Reading the interface between a nanobody and GrdX

The target is GrdX, a bacterial protein, modelled with this sequence: MEFTIVTNNSEVSKKYGDTYNVHYEQCSYEGILTVARDYVHKGYGLLTHPLSGSVKPNETPFKTIIVVKNNVDHSMDSLKIIESSIETASKFKYSKKTTDEEILDDFRCIDLSLVENVINRLA

The binder is a nanobody that starts as: QVQLQESGGGLVQAGGSLKLSCTASGLTKSILTMGWFRQIARKKREFVASIFVLEGYTNYLDSVKGRFIISRDDAKNTLYLQMNSLKPEDTAVYYCAAASYLTDSVDESRFDYWGQGTQVTVSS

Computed backbone of the complex, before any changes:
């Protein structure tokens, strides 16, 4: 199965960039959801739920979403999921984002760990 | 080709519990969503719960939230539905279903594979 890892987490790009297709962008949590939505509009299907595995979407800035090039018949379900996820994320208050590098590193590690679990099941 | 086989149905008194099982066989690596539906008499199958296979993300019918727990054992390719605090209105044939893509739909038409069903009867 050929999949693409869509992420704003540099640790995911470092670990998997040489092995898999990784689309890395330096952007917000909401930003990476819109990148994933662009993939879905091009006929990709979601392999992971965009809000799954987050500690709290309003606390973590990092998210990784895995997509697969798929037939158009499945894109409607993925579109519903990604649009609902964007709407849900927009309702959270992002009034306070940490700038503490140790806390940011913890968030990067949590996101990477969840991605590792999914990739291991795909392999 | 995926084959689904349910078990664990039966007769139980109101307030009781049952655990349903569904074993998947065949080309199961393509399955991304599994779920439970139920059917009363000649009505359409009603969505009960679903789980995303890779991550364990779950969805529930509102009327069963807090009473039913969907779970999965990856090693056994087995889906479970723990049903607690059962009510007479939970009486139905319960079907295991699967799809080869992520879906949060409650519509039975979005699921590709179906089991034979197992009867759950809750007496008052």
């Amino acid at each position: 199965m050929e999949f693409t890892i869509v992420t704003n987490n540099s640790e995911v790009s470092k670990k998997y960039g040489d092995t898999y297709n990784v689309h890395y962008e330096q952007c917000s949590y909401e930003g990476i959801l819109t990148v994933a939505r662009d993939y879905v509009h091009k006929g990709y299907g979601l392999l992971t739920h965009p809000l799954s595995g987050s500690v709290k979407p309003n606390e973590t800035p990092f998210k990784t979403i895995i997509v697969v090039k798929n037939n158009v018949d499945h894109s409607m379900d993925s579109l519903k999921i990604i649009e609902s996820s964007i709407e849900t994320a927009s309702k959270f208050k992002y009034s306070k984002k940490t700038t503490d590098e140790e806390i940011l590193d913890d968030f990067r590690c949590i996101d990477l760990s969840l991605v590792e679990n999914v990739i291991n099941r795909l392999a | 080709q995926v084959q689904l086989q349910e078990s664990g149905g039966g007769l139980v008194q109101a307030g009781g519990s049952l655990k349903l099982s569904c074993t998947a066989s065949g080309l199961t690596k393509s399955i991304l969503t599994m779920g439970w539906f139920r059917q009363i008499a000649r009505k359409k199958r009603e969505f009960v719960a679903s789980i995303f296979v890779l991550e364990g993300y779950t969805n529930y019918l509102d009327s069963v939230k807090g009473r039913f727990i969907i779970s999965r054992d990856d090693a056994k390719n087995t889906l479970y539905l723990q049903m607690n605090s059962l009510k007479p209105e939970d009486t139905a044939v319960y079907y295991c279903a699967a799809a080869s893509y992520l879906t949060d739909s409650v519509d039975e038409s979005r699921f590709d594979y179906w089991g034979q069903g197992t009867q759950v009867t809750v007496s008052s």

The site centres on a target loop running from L46 to S52, together with helical residues including D77, I81, R121 and L122. Numbering is sequential along each chain and follows no antibody scheme. Every structure and change in binding described here is predicted, not measured. Each design is made from the best so far, called the parent, and all mutations are in the binder.

1. Problem: Binder L102, in CDR3, rests against target L46, L47 and T48. Does L102F compromise recognition of the target? Solution: Yes, predicted recognition suffers, and leucine stays. The ring keeps those contacts and adds target H49 and I81, so the contacts alone do not explain the loss.

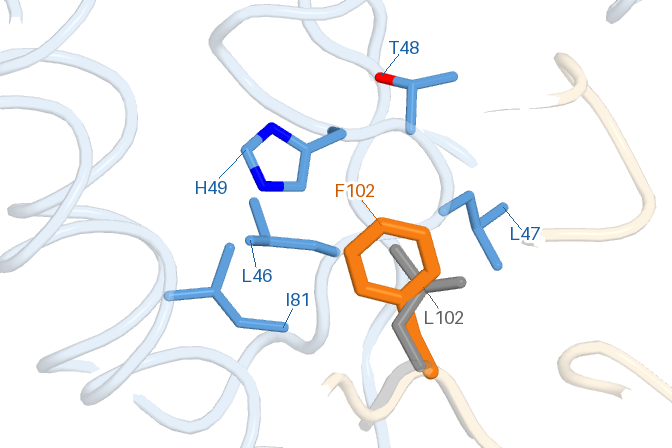
L102F beside target L46, L47, T48, H49 and I81, with the old side chain gray, the new one orange and target residues blue. Here and below, any dashes link polar atoms that lie close in one sampled model; a bond that most other predictions lack is treated as absent in the text.

2. Problem: Binder F52, in CDR2, lies against target H49. Following F52N, how does the design compare with the parent? Solution: It is predicted to bind better and becomes the parent. N52 hydrogen-bonds to the backbone of target L47, binder Y57 gains target L51, and binder L102 trades target L47 for H49. A compact amide probably suits this loop backbone better than a bulky ring.

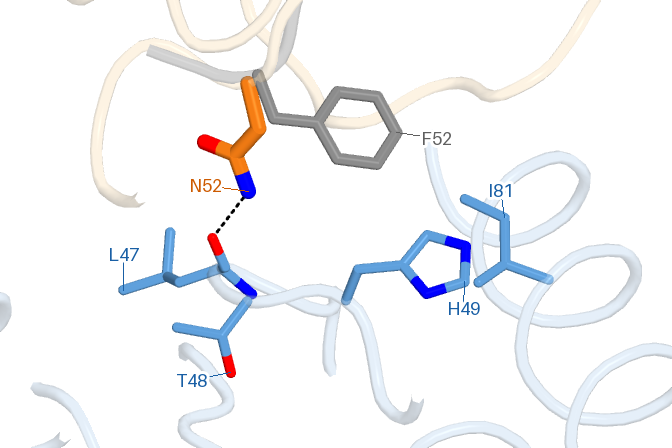
F52N with target L47, T48, H49 and I81.

3. Problem: Binder V53 makes a backbone hydrogen bond to target R121, and binder Y57 touches target H49, L51 and S52. In CDR3, S100 grazes target H74, while Y101 meets target H74 and D77. Is binding lower or higher after V53P, Y57R, S100I and Y101F? Solution: Much lower, by prediction, and the parent stands. P53 keeps the bond, but R57 retains only target H49, I100 has no lasting contact, and F101 moves to target V72. Binder N52 also loses its bond to target L47. No single mutation can be blamed.

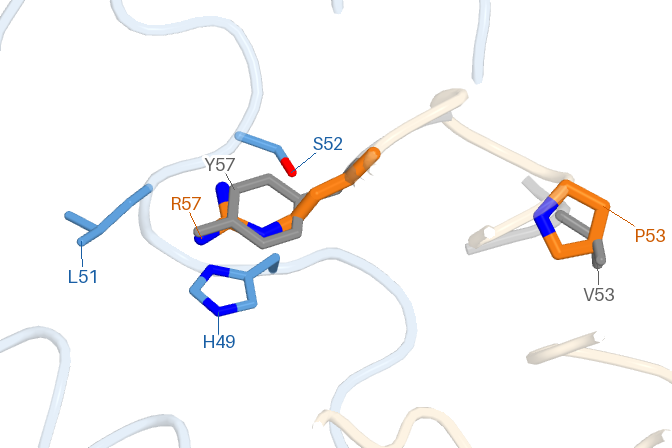
Y57R and V53P with target H49, L51 and S52.

4. Problem: Binder Y57 and L102 both lean on the central target loop, while binder S100 skims target H74, and binder L102 and D104 touch target I81. Do Y57A, S100T, L102T and D104E together compromise recognition? Solution: Yes, predicted recognition falls sharply, and none is kept. No reliable bound arrangement emerges. Shrinking two side chains that cover the loop is a plausible cause, though the four effects cannot be separated.

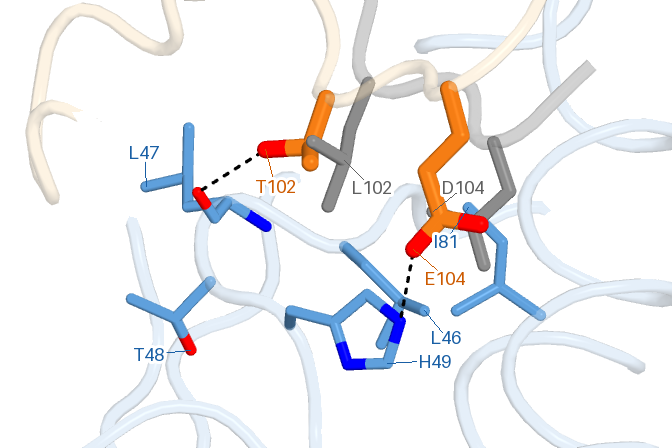
L102T and D104E with target L46, L47, T48, H49 and I81.

5. Problem: Binder S100 only brushes target H74. Following S100T alone, how does binding compare with the parent's? Solution: It is predicted to be comparable, and serine stays. Threonine makes no persistent target contact, suggesting that this position contributes little and that S100T by itself does not account for the previous loss.

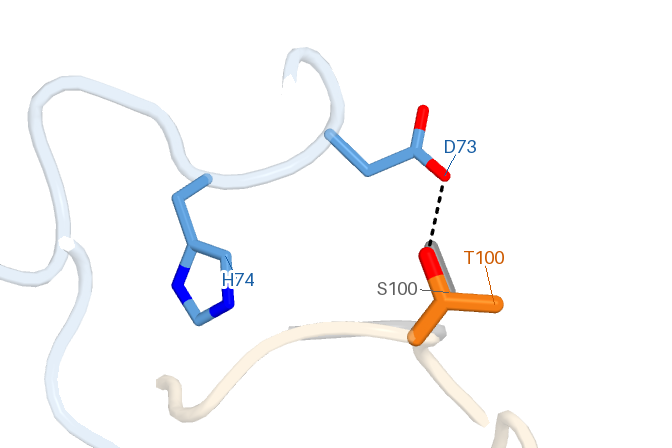
S100T with target D73 and H74.

6. Problem: Binder E55, in CDR2, touches target T48 and H49 and hydrogen-bonds to target S52 and the H49 backbone. Is binding lower or higher after E55D? Solution: Predicted binding is higher, making this the new parent. D55 keeps both bonds and now sits against target T48 and S52. With one methylene fewer, it may hold the same partners at a smaller cost in flexibility.

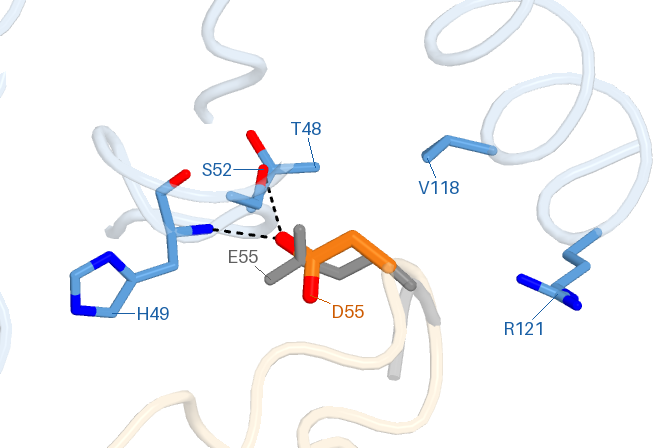
E55D with target T48, H49, S52, V118 and R121.

7. Problem: Binder D55 bonds to the target's S52 and H49 backbone. Does D55Y compromise recognition? Solution: Yes, severely in the prediction, so aspartate stays. Tyrosine lies against target S52, G53, L114 and V118, but both hydrogen bonds vanish, as does the one from binder N52 to target L47. The added surface apparently cannot replace those polar links.

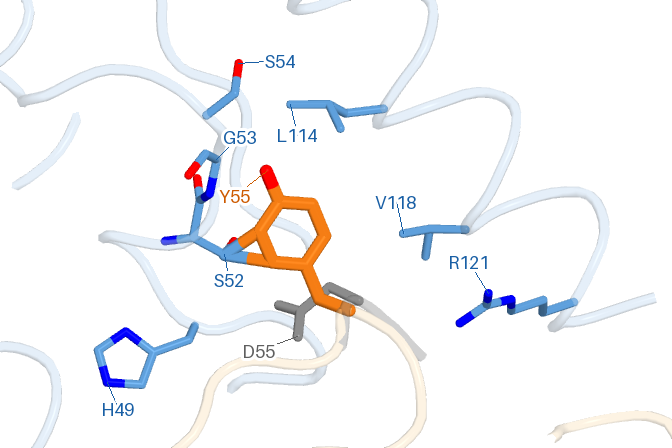
D55Y with target H49, S52, G53, L114 and V118.

8. Problem: Binder S105, in CDR3, scarcely reaches target D77. Following S105Y, how does the design compare with the parent? Solution: It is expected to bind worse and is dropped. Tyrosine finds target K80, but contact with a flexible lysine may not repay the cost of accommodating a large ring.

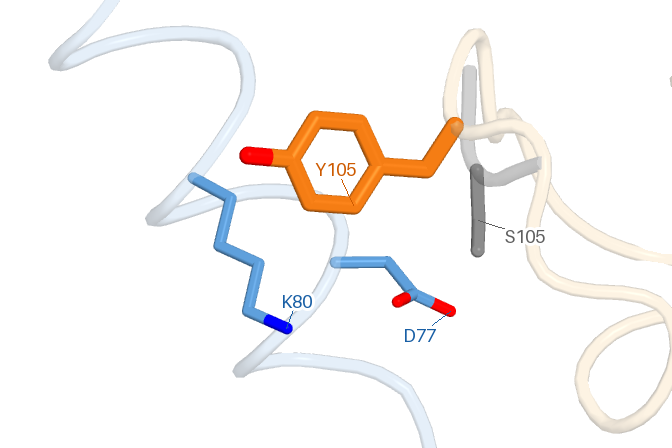
S105Y with target D77 and K80.

9. Problem: Binder Y57, in CDR2, covers target H49, L51 and S52. Is binding lower or higher after Y57V? Solution: Computed binding is far lower, and tyrosine stays. Valine reaches target H49 and S52 but misses L51. Binder D55 also loses its bond to target S52, and binder L102 parts from target H49. The ring therefore seems to support neighbouring contacts as well as making its own.

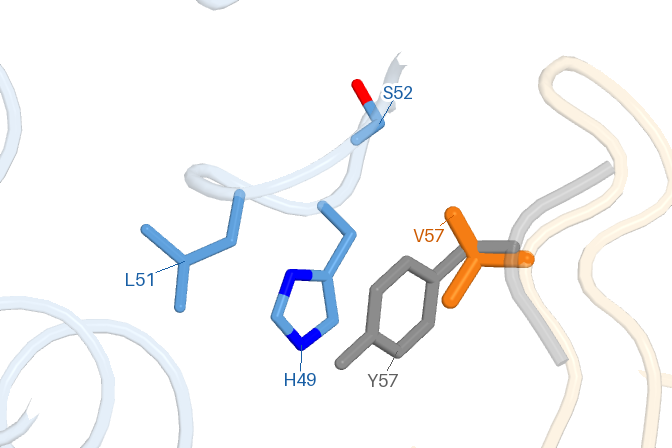
Y57V with target H49, L51 and S52.

10. Problem: Binder D55 rests on target T48 and S52 while hydrogen-bonding to the loop. Does D55A compromise recognition? Solution: Yes, modelled recognition weakens, and the parent is retained. Alanine keeps only the target T48 contact, although binder N52 gains a bond to the target H49 backbone. Losing the carboxylate's bonds likely outweighs that gain.

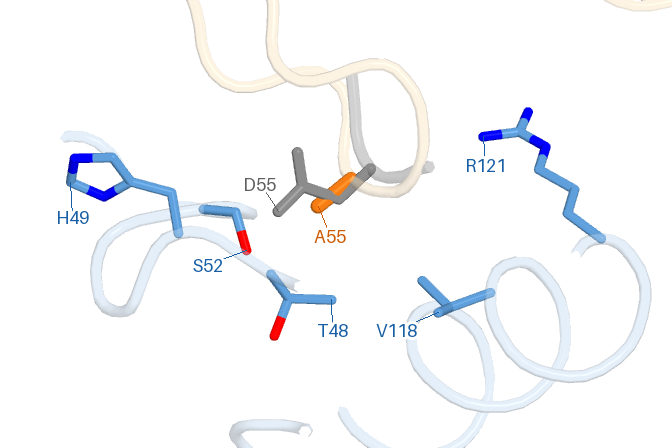
D55A with target T48, H49, S52, V118 and R121.

11. Problem: Binder Y101 leans on target H74 and D77. Following Y101R, how does the design compare with the parent? Solution: It is predicted to bind comparably, so tyrosine stays. Arginine preserves both contacts and adds a salt bridge to target D73. The cost of drawing charged groups away from water may cancel the new attraction.

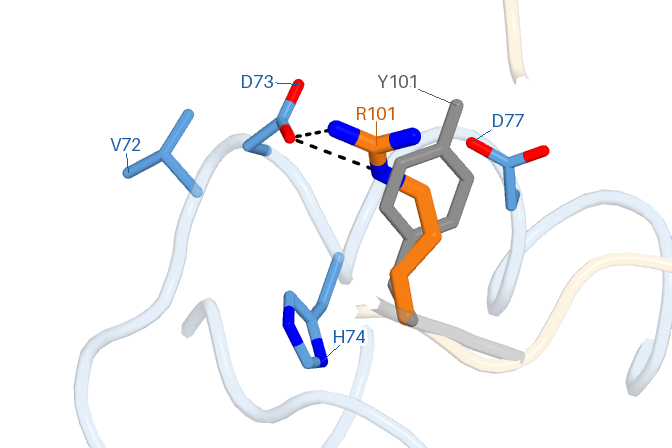
Y101R with target V72, D73, H74 and D77.

12. Problem: Binder L102 nestles among target L46, T48, H49 and I81. Is binding lower or higher after L102E? Solution: Predicted binding is far lower, and the mutation is discarded. The binder cannot be placed with confidence, so its new contacts are unknown. Burying a charge in this largely nonpolar patch is probably costly.

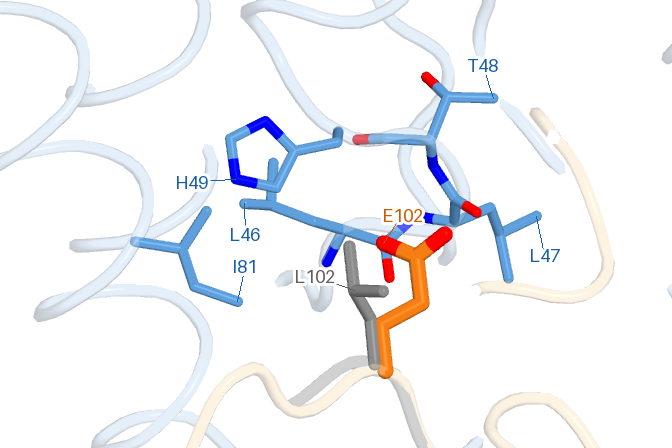
L102E overlaid on the parent's pose, with target L46, L47, T48, H49 and I81.

13. Problem: Binder N52 hydrogen-bonds to the target L47 backbone. Does N52W compromise recognition? Solution: Yes, predicted recognition drops greatly, and asparagine stays. The modelled complex is too uncertain to read contacts from. Tryptophan removes the amide and is probably too large to fit this close to the loop.

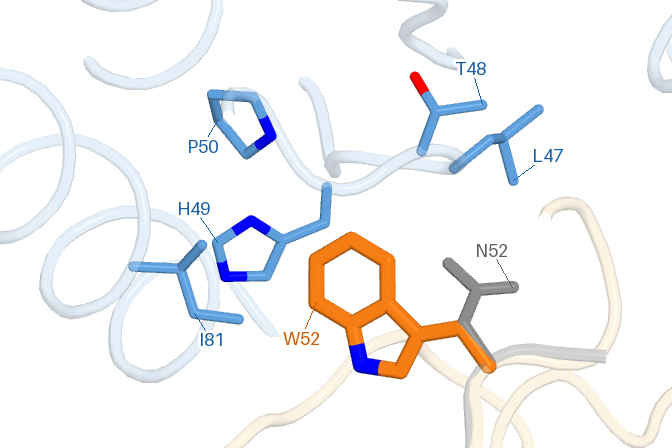
N52W overlaid on the parent's pose, with target L47, T48, H49, P50 and I81.

14. Problem: Binder L54, in CDR2, touches target L47 and L122 and bonds through its backbone to target R121. In CDR3, L102 meets target L46, T48, H49 and I81, D104 touches target I81, and F111 has no stable target contact. Following L54Y, L102F, D104L and F111Y, how does the design compare with the parent? Solution: It is predicted to bind better, and all four mutations carry forward. Y54 keeps the old contacts and adds packing against target M1 and R121. F102 and L104 retain their predecessors' partners, and Y111 remains unengaged. Binder framework residue D74 now rests against target R121, while binder Y57 loses target L51 and S52. Wider coverage by Y54 and a nonpolar partner for target I81 may help, but no mutation is isolated. L102F was unfavorable alone in the starting design, so it may either suit this setting or be offset by the others.

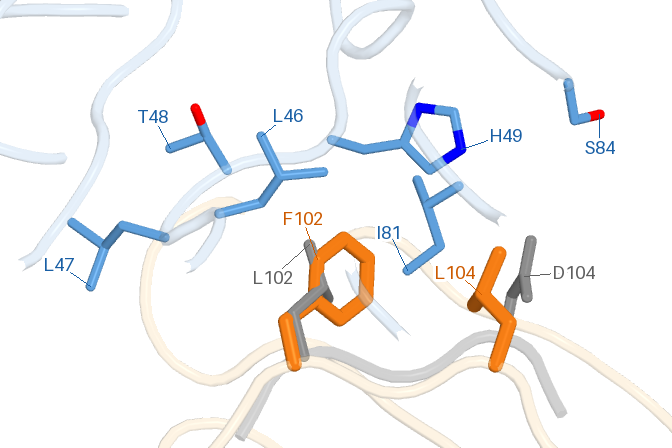
L102F and D104L with target L46, L47, T48, H49, I81 and S84.

15. Problem: Binder N52 bonds to the target L47 backbone, and binder Y54 spans target M1, L47, R121 and L122. In CDR3, L104 touches target I81 and R110 forms a salt bridge with target D77. Is binding lower or higher after N52Y, Y54L, L104F and R110S? Solution: Much lower in the prediction, so the parent stands. The binder shifts on the target. Y52 still bonds to target L47 and F104 adds target H49, but L54 gives up packing against target M1 and R121, and S110 loses the salt bridge. Binder L32 and F102 also lose target L47 and H49, respectively. Bulk at binder position 52 and the missing charge pair are plausible causes, though neither is tested alone here.

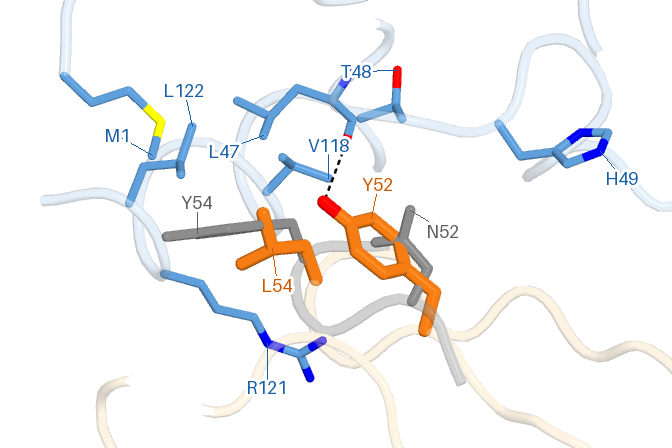
Y54L and N52Y with target M1, L47, T48, H49, R121 and L122.

The best is design 14, which carries F52N, L54Y, E55D, L102F, D104L and F111Y and is predicted to bind far better than the start. Its sequence is: QVQLQESGGGLVQAGGSLKLSCTASGLTKSILTMGWFRQIARKKREFVASINVYDGYTNYLDSVKGRFIISRDDAKNTLYLQMNSLKPEDTAVYYCAAASYFTLSVDESRYDYWGQGTQVTVSS

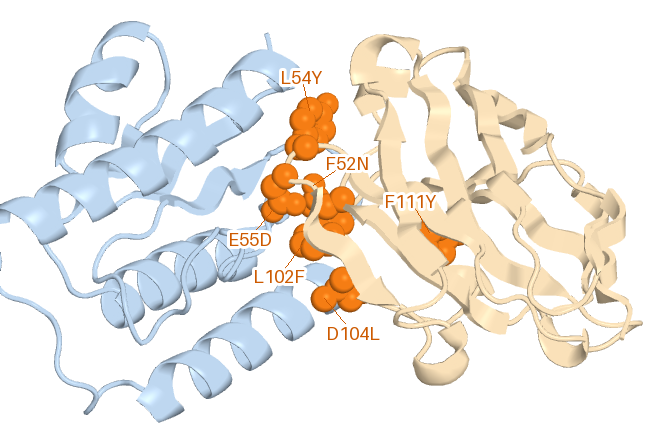
The whole final complex, with the target pale blue, the binder pale orange and side chains that differ from the start as orange spheres.

Against GrdX, the predictions favor a CDR2 that grips the central loop with short polar side chains: binder N52 for the target L47 backbone, and binder D55 for target S52 and the H49 backbone. Beside them, they favor keeping binder Y57 against target H49, with a large hydrophobic or aromatic residue at binder position 54 covering target L47 and L122.

In CDR3, they favor a nonpolar residue at position 102 for the patch around target L46 and I81. The best design also places binder L104 on target I81 and gathers binder Y101, T103 and R110 around target D77, although their separate contributions are unproven. Binder position 100 tolerates threonine, and 101 tolerates arginine. The predictions argue against large rings at binder position 52, tyrosine at 55 or 105, removing the carboxylate at 55, shrinking 57, and placing an acid at 102. Touching more of the target does not by itself improve predicted binding, especially when hydrogen bonds to the loop are lost.